Designing a minibinder against the ribonuclease P protein

The target is the protein component of ribonuclease P from an Alphaproteobacteria bacterium, part of the enzyme that trims precursor tRNAs.

Target sequence: MGRKLETLKVRTDFLRVAGGGRRAAGRGLVVQAAPRPHQPSGAARIRVGFTASRKVGNAVVRNRAKRRLRAAAASVLPALGQPGTDYVLIARAGTADRPFAELVADLEAALRRIGGGGAPRPSGAGRASLSHEASGEAHQARH

The starting binder, 93 residues long: EEEYYYYFQDEDDFDNYLEIVFDFDRPQPVPGEELERIMRAYRRFMRPGLSPRERERAFRELMRIFRRTARRYNVPEEDVRLFERIMRRMLRQ

The site is rich in positive charge. A target helix carries Arg11, Phe14 and Leu15, with Thr51 and Ile90 on strands nearby. Arg23, Arg54, Lys55 and Arg92 offer charged partners, and glycines 19 to 21 offer backbone.

Every structure and binding outcome here comes from computation, and nothing has been measured. Each design alters the best binder so far, called the working design, and is compared with it.

1. What does Ile20Phe do? Ile20, in the binder's first helix, rests against target Phe14, Leu15 and Thr51 and makes a backbone hydrogen bond to Arg11. Prediction: computed binding goes down. The complex cannot be modelled reliably, perhaps because a rigid ring is too bulky here. Ile20 stays.

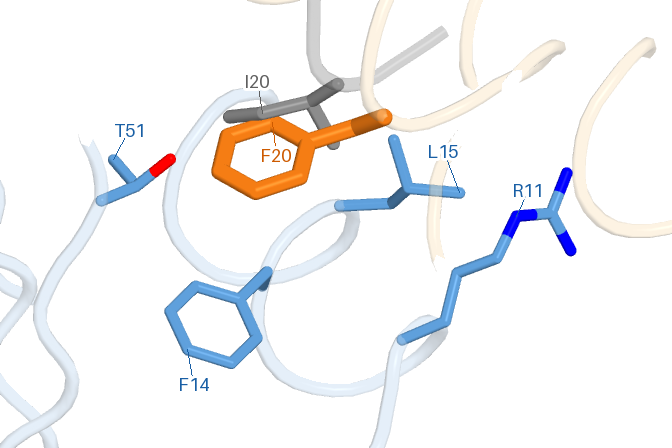
Ile20Phe beside target Arg11, Phe14, Leu15 and Thr51, with the old side chain gray, the new one orange and target residues blue. Here and below, any dashes link polar atoms that lie close in one sampled model; only those that persist from model to model count as bonds in the text.

2. How does Glu2Gln fare? Glu2, in the binder's opening loop, only grazes target Pro35. Prediction: the change is tolerated, with no real gain. Gln2 finds no lasting partner, so this charge seems to matter little. The working design stands.

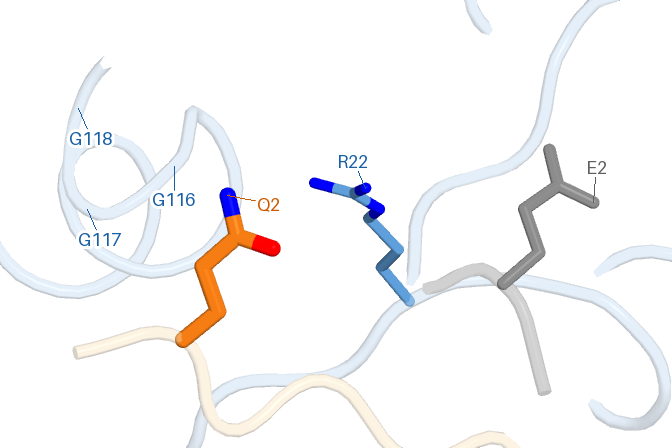
Glu2Gln near target Arg22 and Gly116 to Gly118, with the old binder laid onto the new pose.

3. What follows from Asp15Glu? Asp15, in the first helix, hydrogen-bonds to target Ser53 and touches Lys55. Prediction: the design comes out ahead. Glu15 forms a salt bridge with Lys55, probably thanks to its longer reach, and the binder shifts so that its Glu19 hydrogen-bonds to target Ser53 and the Arg54 backbone. This becomes the working design.

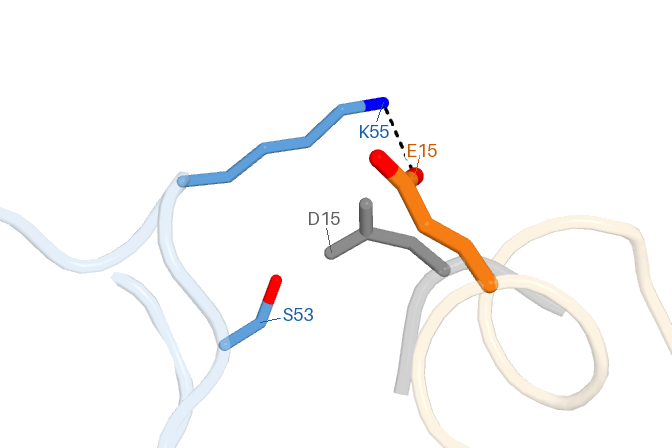
Asp15Glu with target Ser53 and Lys55.

4. What about Tyr6Phe/Pro29Glu/Thr69Val/Ile86Thr? In the binder's loops, Tyr6 lies against target Gly20 and Pro29 brushes Arg54. Thr69, in the third helix, has no steady partner, while Ile86, in the fourth, covers target Gly19. Prediction: the set is severely damaging and is dropped. No dependable binding arrangement emerges, and the loss cannot be assigned to any one change.

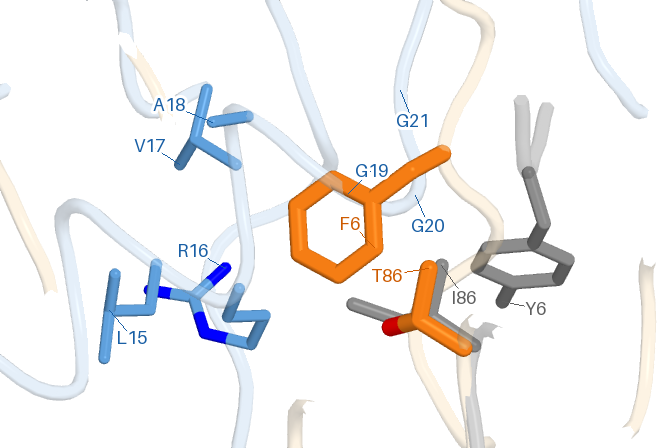
Tyr6Phe and Ile86Thr near target Leu15 to Gly21, with the variant laid onto the earlier pose.

5. How does Ile20Asn compare? Ile20 still sits against target Phe14, Leu15 and Thr51. Prediction: the design binds more weakly. Asn20 makes only glancing contact with these residues and Arg11. A small polar amide probably fills this greasy patch poorly, just as phenylalanine may overfill it. Isoleucine remains.

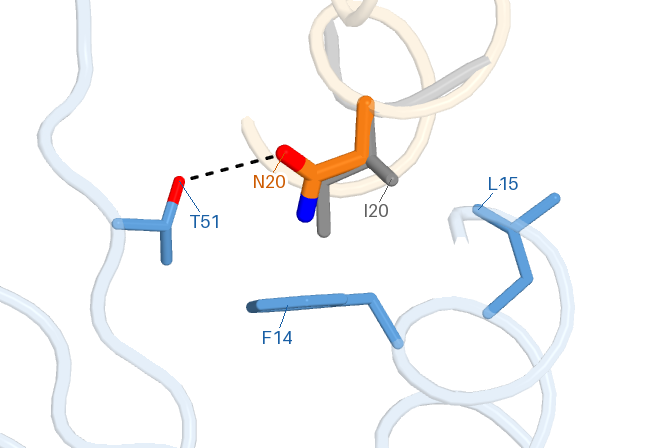
Ile20Asn with target Phe14, Leu15 and Thr51, the old binder laid onto the new pose.

6. What happens with Tyr4Asp/Asn16Ser/Glu19Gln/Ile20Phe? Tyr4, in the opening loop, touches target Ala119. Along the first helix, Asn16 meets target Thr51 and Ile90, Glu19 engages Ser53 and Arg54, and Ile20 occupies the Phe14 patch. Prediction: computed binding falls steeply, and the set is discarded. The binder's placement becomes uncertain. Ile20Phe is harmful alone in design 1, but the other changes may contribute.

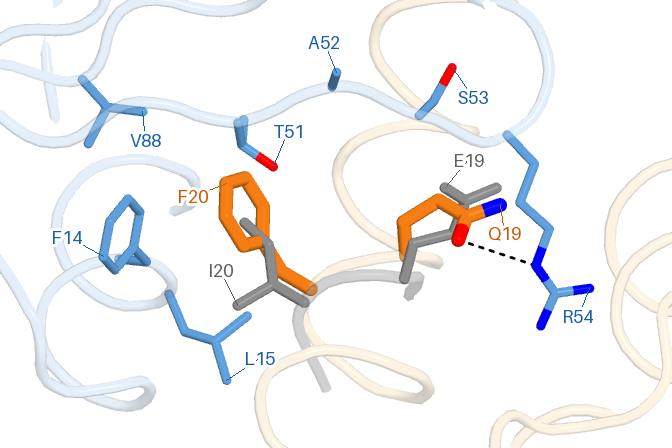
Ile20Phe and Glu19Gln near target Phe14, Leu15 and Thr51 to Arg54.

7. What does Phe24Ala do? Phe24, in the loop after the first helix, leans on target Lys9, Arg11 and Phe14. Prediction: the design comes out far behind. It has no trustworthy bound structure, suggesting that this version of the binder relies on the ring as an anchor. The change is not kept.

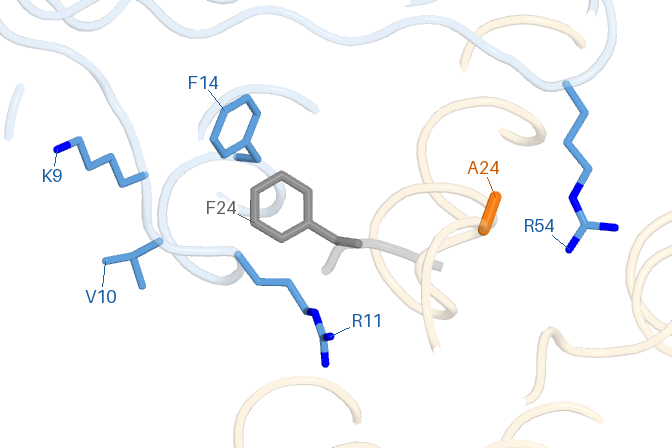
Phe24Ala near target Lys9, Arg11 and Phe14, with the variant laid onto the earlier pose.

8. What does Val21Ala do? Val21, in the first helix, touches target Leu15. Prediction: the design binds much more tightly. Ala21 keeps that contact, the binder moves, and its Leu82 now reaches target Arg16. The smaller side chain, which also suits a helix better, may let the surfaces settle together. This is the new working design.

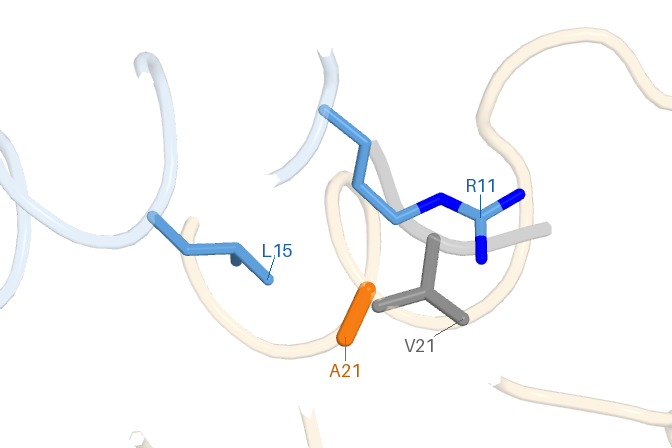
Val21Ala with target Arg11 and Leu15.

9. How does Glu2Tyr fare? Glu2 now brushes target Arg121. Prediction: computed binding is about level. Tyr2 has no persistent contact, so the ring apparently finds nothing to grip. Glu2 stays.

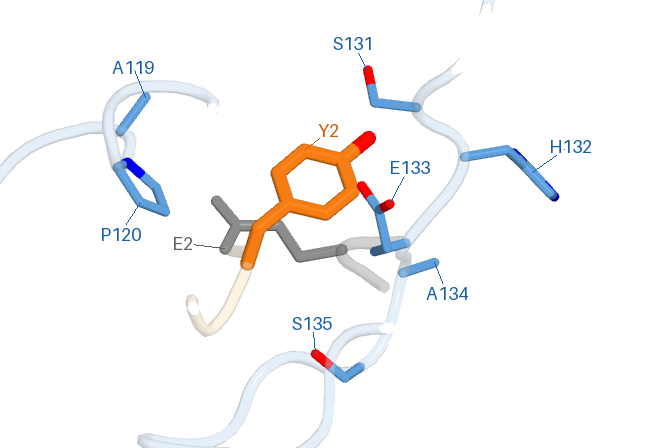
Glu2Tyr near target Ala119, Pro120 and Ser131 to Ser135.

10. What follows from Tyr7Gly/Asp10Thr/Asp12Glu/Gly32Tyr? In the opening loop, Tyr7 grazes target Gly19 and Asp10 pairs with Arg23. Asp12, in the first helix, pairs with target Lys55, and Gly32, in the second, skims Arg54. Prediction: the set is advantageous. Gly7 makes a backbone-to-backbone hydrogen bond with target Gly19, plausibly helped by glycine's flexibility. Thr10 gives up the salt bridge, Glu12 switches to target Arg92, and Tyr32 lies against Arg54. This comparison cannot divide the credit, and all four enter the working design.

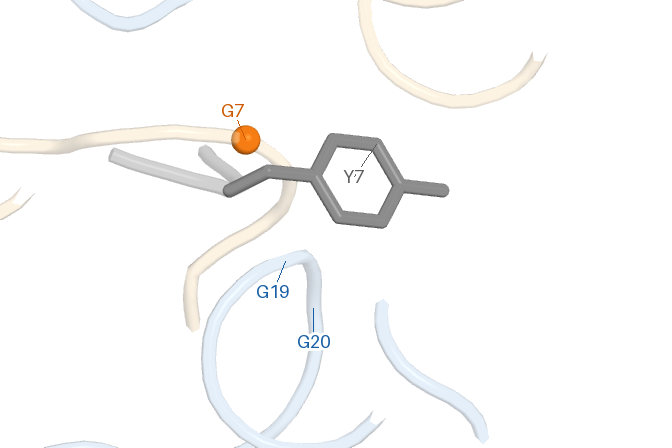
Tyr7Gly with target Gly19 and Gly20.

11. What about Glu2Met/Pro29Ile/Leu35Glu/Gln93Val? The binder's Glu2 and terminal Gln93 have no steady partners, while Pro29 and the second helix's Leu35 lightly touch target Arg54. Prediction: the design is inferior by the score and is set aside. Ile29 contacts Arg54, Glu35 forms a salt bridge with it, and Val93 meets target Gly126 and Arg127. However, binder Asp23 loses its bridge to Arg54 and Glu19 its bond to Ser53. The new contacts may simply displace old ones, though no single change can be blamed.

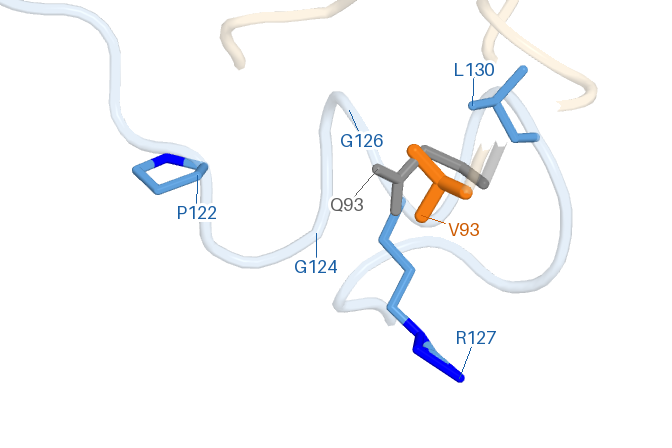
Gln93Val near target Gly126, Arg127 and Leu130.

12. How does Phe24Ala fare in the current binder? The ring now rests on target Lys9, Val10, Arg11 and Phe14. Prediction: computed binding goes up, and this becomes the working design. Ala24 only skims target Ala52, Arg54 and Arg62. The binder shifts, losing salt bridges from its Asp23 and Asp79, while its Tyr4 gains contacts with target Gly21, Gly118 and Ala119. The contrast with design 7 suggests that the intervening changes allow a fit that no longer needs the ring.

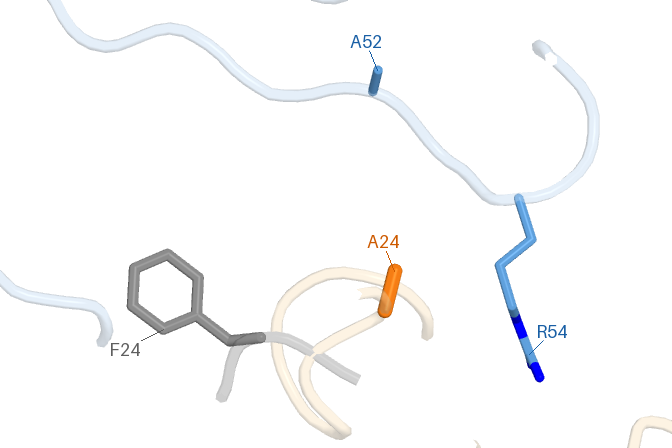
Phe24Ala near target Ala52 and Arg54, with the old binder laid onto the new pose.

13. What does Arg55Ile do? Arg55, in the binder's third helix, has no steady target contact. Prediction: the design comes out behind. Ile55, along with binder Phe45 and Met46, engages Arg127 in the target's tail, but Tyr4 and Tyr6 lose contacts with target Gly21, Arg121 and Gly19. That exchange appears unfavorable, and Arg55 stays.

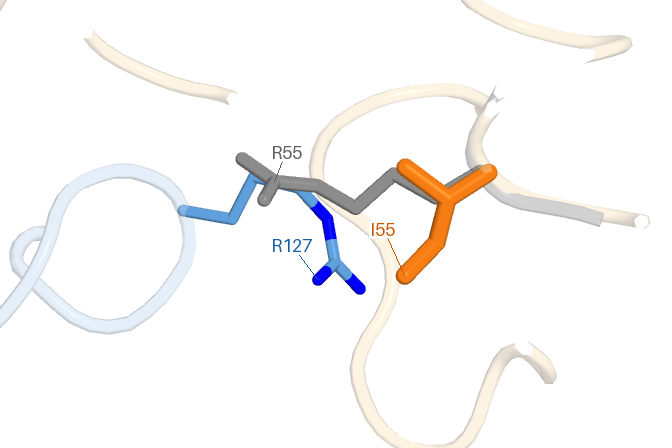
Arg55Ile with target Arg127, the old binder laid onto the new pose.

14. What happens with Tyr4Asn/Phe8Ile/Ile20Met/Ala21Phe? Tyr4 nestles among target Gly21, Arg22 and Gly118 to Arg121, and Phe8, in the same loop, covers Gly19. Ile20 and Ala21 both meet target Leu15. Prediction: the design binds far more weakly and is dropped. Met20 and Phe21 still touch Leu15, but Asn4 has no partner, Ile8 makes only faint contact, and binder Tyr6 and Gly7 release target Gly19. Loosening this loop is a plausible cause, although the changes are not separated.

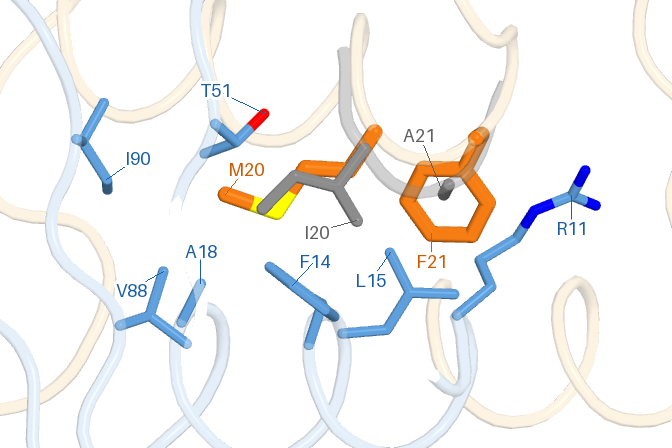
Ile20Met and Ala21Phe near target Phe14, Leu15, Ala18 and Ile90.

15. How does Glu78Asp compare? Glu78, in the fourth helix, grazes target Thr12. Prediction: the change is tolerated but brings no advantage. Asp78 has no lasting contact, consistent with a position at the rim. Glu78 is retained.

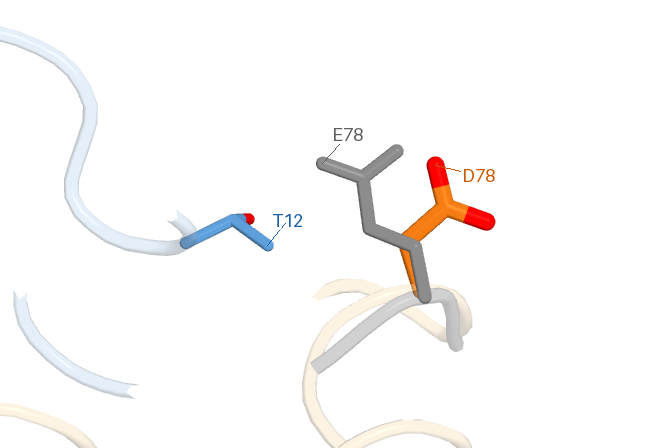
Glu78Asp with target Thr12.

16. What follows from Thr10Asp? Thr10 lightly touches target Arg23, and the change restores the starting residue. Prediction: computed binding goes down. Asp10 regains the salt bridge, but binder Tyr4 loses its hold on target Gly118, Ala119 and Pro120. The charge pair may draw the loop away from a better position. Thr10 stays.

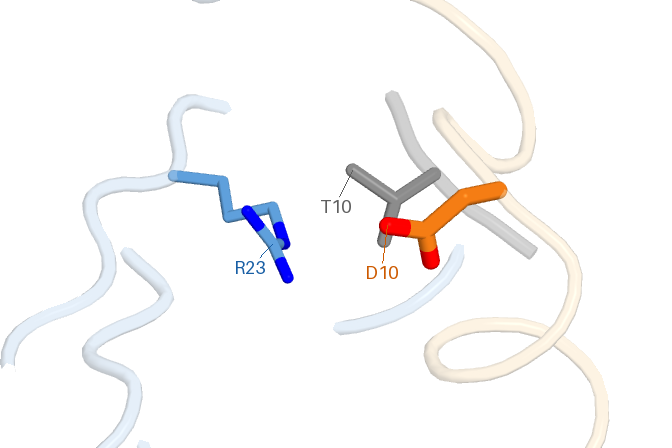
Thr10Asp with target Arg23, the old binder laid onto the new pose.

17. What does Glu2Met do alone? Glu2 now skims target Gly117 and Gly118. Prediction: the change is damaging and is not kept. Met2 settles on target Arg22 and Pro35, while binder Tyr4 loses contacts with Gly118, Pro120 and Arg121. Glutamine and tyrosine, tolerated in earlier binders, find no partner, so the cost may come from methionine's new attachment moving the loop.

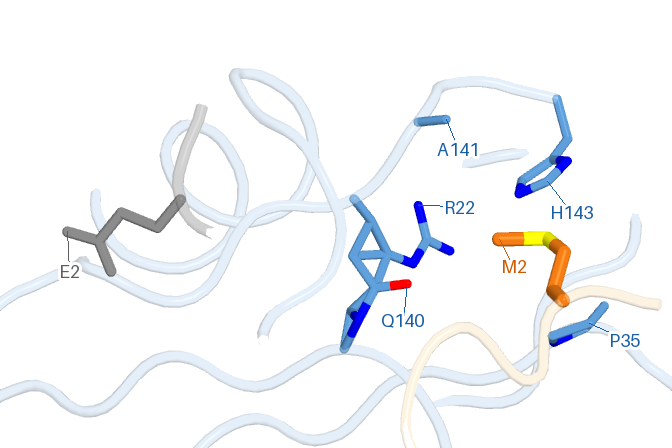
Glu2Met near target Arg22 and Pro35, with the old binder laid onto the new pose.

18. What about Met46Pro? Met46, in the second helix, has no steady target partner. Prediction: the design is inferior by the score. Pro46 has no partner either, yet binder Tyr4 slips from target Gly21, Gly118 and Ala119. Local contacts do not explain this, though proline may distort the helix. Met46 remains.

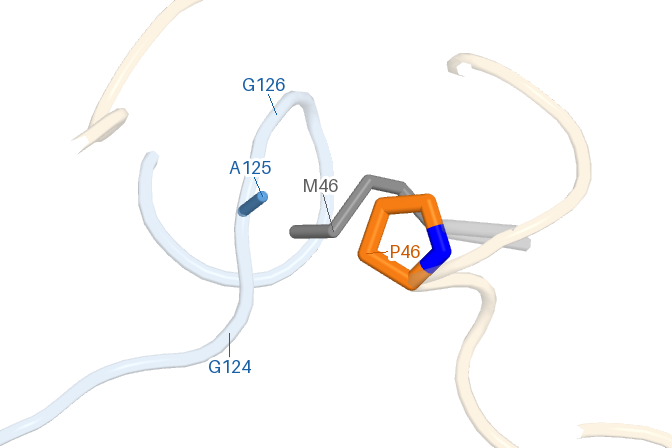
Met46Pro near target Gly124 to Gly126, with the old binder laid onto the new pose.

19. How does Glu12Tyr fare? Glu12, in the first helix, forms a salt bridge with target Arg92. Prediction: the design comes out far behind and is discarded. Tyr12 contacts target Ile90 and hydrogen-bonds to the Ala91 backbone, but the charge pair is gone, and binder Tyr4 and Tyr6 lose contacts. The bridge probably helps position the helix and the loop before it.

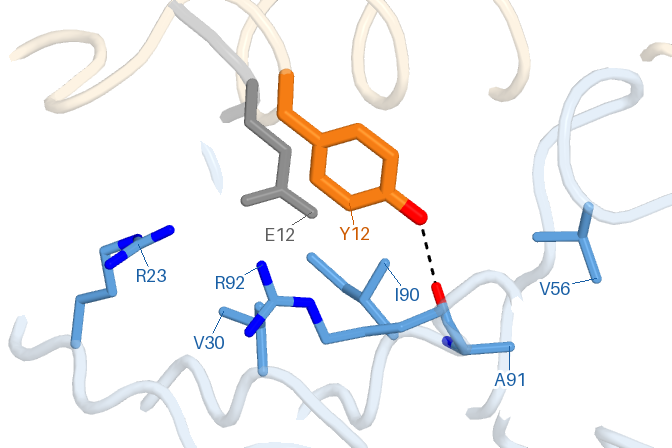
Glu12Tyr near target Arg23, Ile90, Ala91 and Arg92.

The best overall is design 12, predicted to bind far more tightly than the start, with a confidently modelled interface. It carries Tyr7Gly/Asp10Thr/Asp12Glu/Asp15Glu/Val21Ala/Phe24Ala/Gly32Tyr.

Final sequence: EEEYYYGFQTEEDFENYLEIAFDADRPQPVPYEELERIMRAYRRFMRPGLSPRERERAFRELMRIFRRTARRYNVPEEDVRLFERIMRRMLRQ

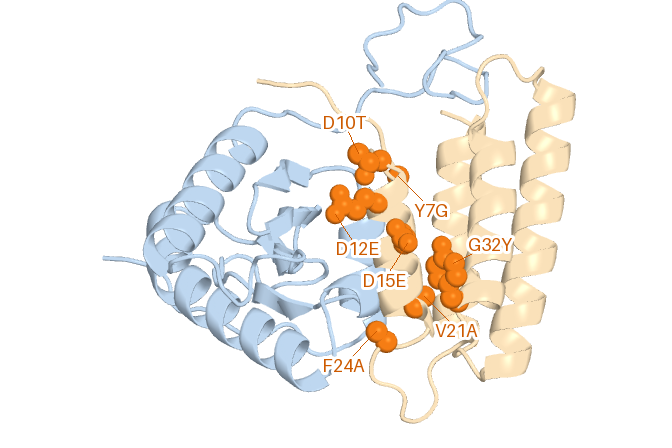
The whole final complex, with the target pale blue, the binder pale orange and side chains that differ from the start as orange spheres.

What does this target want from a binder? The predictions favor a helix with a compact nonpolar center: Ile20 against target Phe14, Leu15 and Thr51, and a small Ala21 beside Leu15. Around it they favor acidic side chains, especially Glu12 for target Arg92 and Glu15 for Lys55. In the final model, binder Asp13, Glu19, Asp23 and Asp25 also pair with basic target residues.

They also favor an opening loop that lies along the target's glycines, with aromatic Tyr4 reaching Gly118 to Arg121, Gly7 bonding through its backbone, and threonine rather than aspartate at position 10. Alanine at binder position 24 is favored only once the earlier changes are present.

The predictions argue against phenylalanine or asparagine at binder position 20, tyrosine at 12 and proline at 46. They also discourage new contacts, even salt bridges, that come at the expense of Tyr4's hold on the target.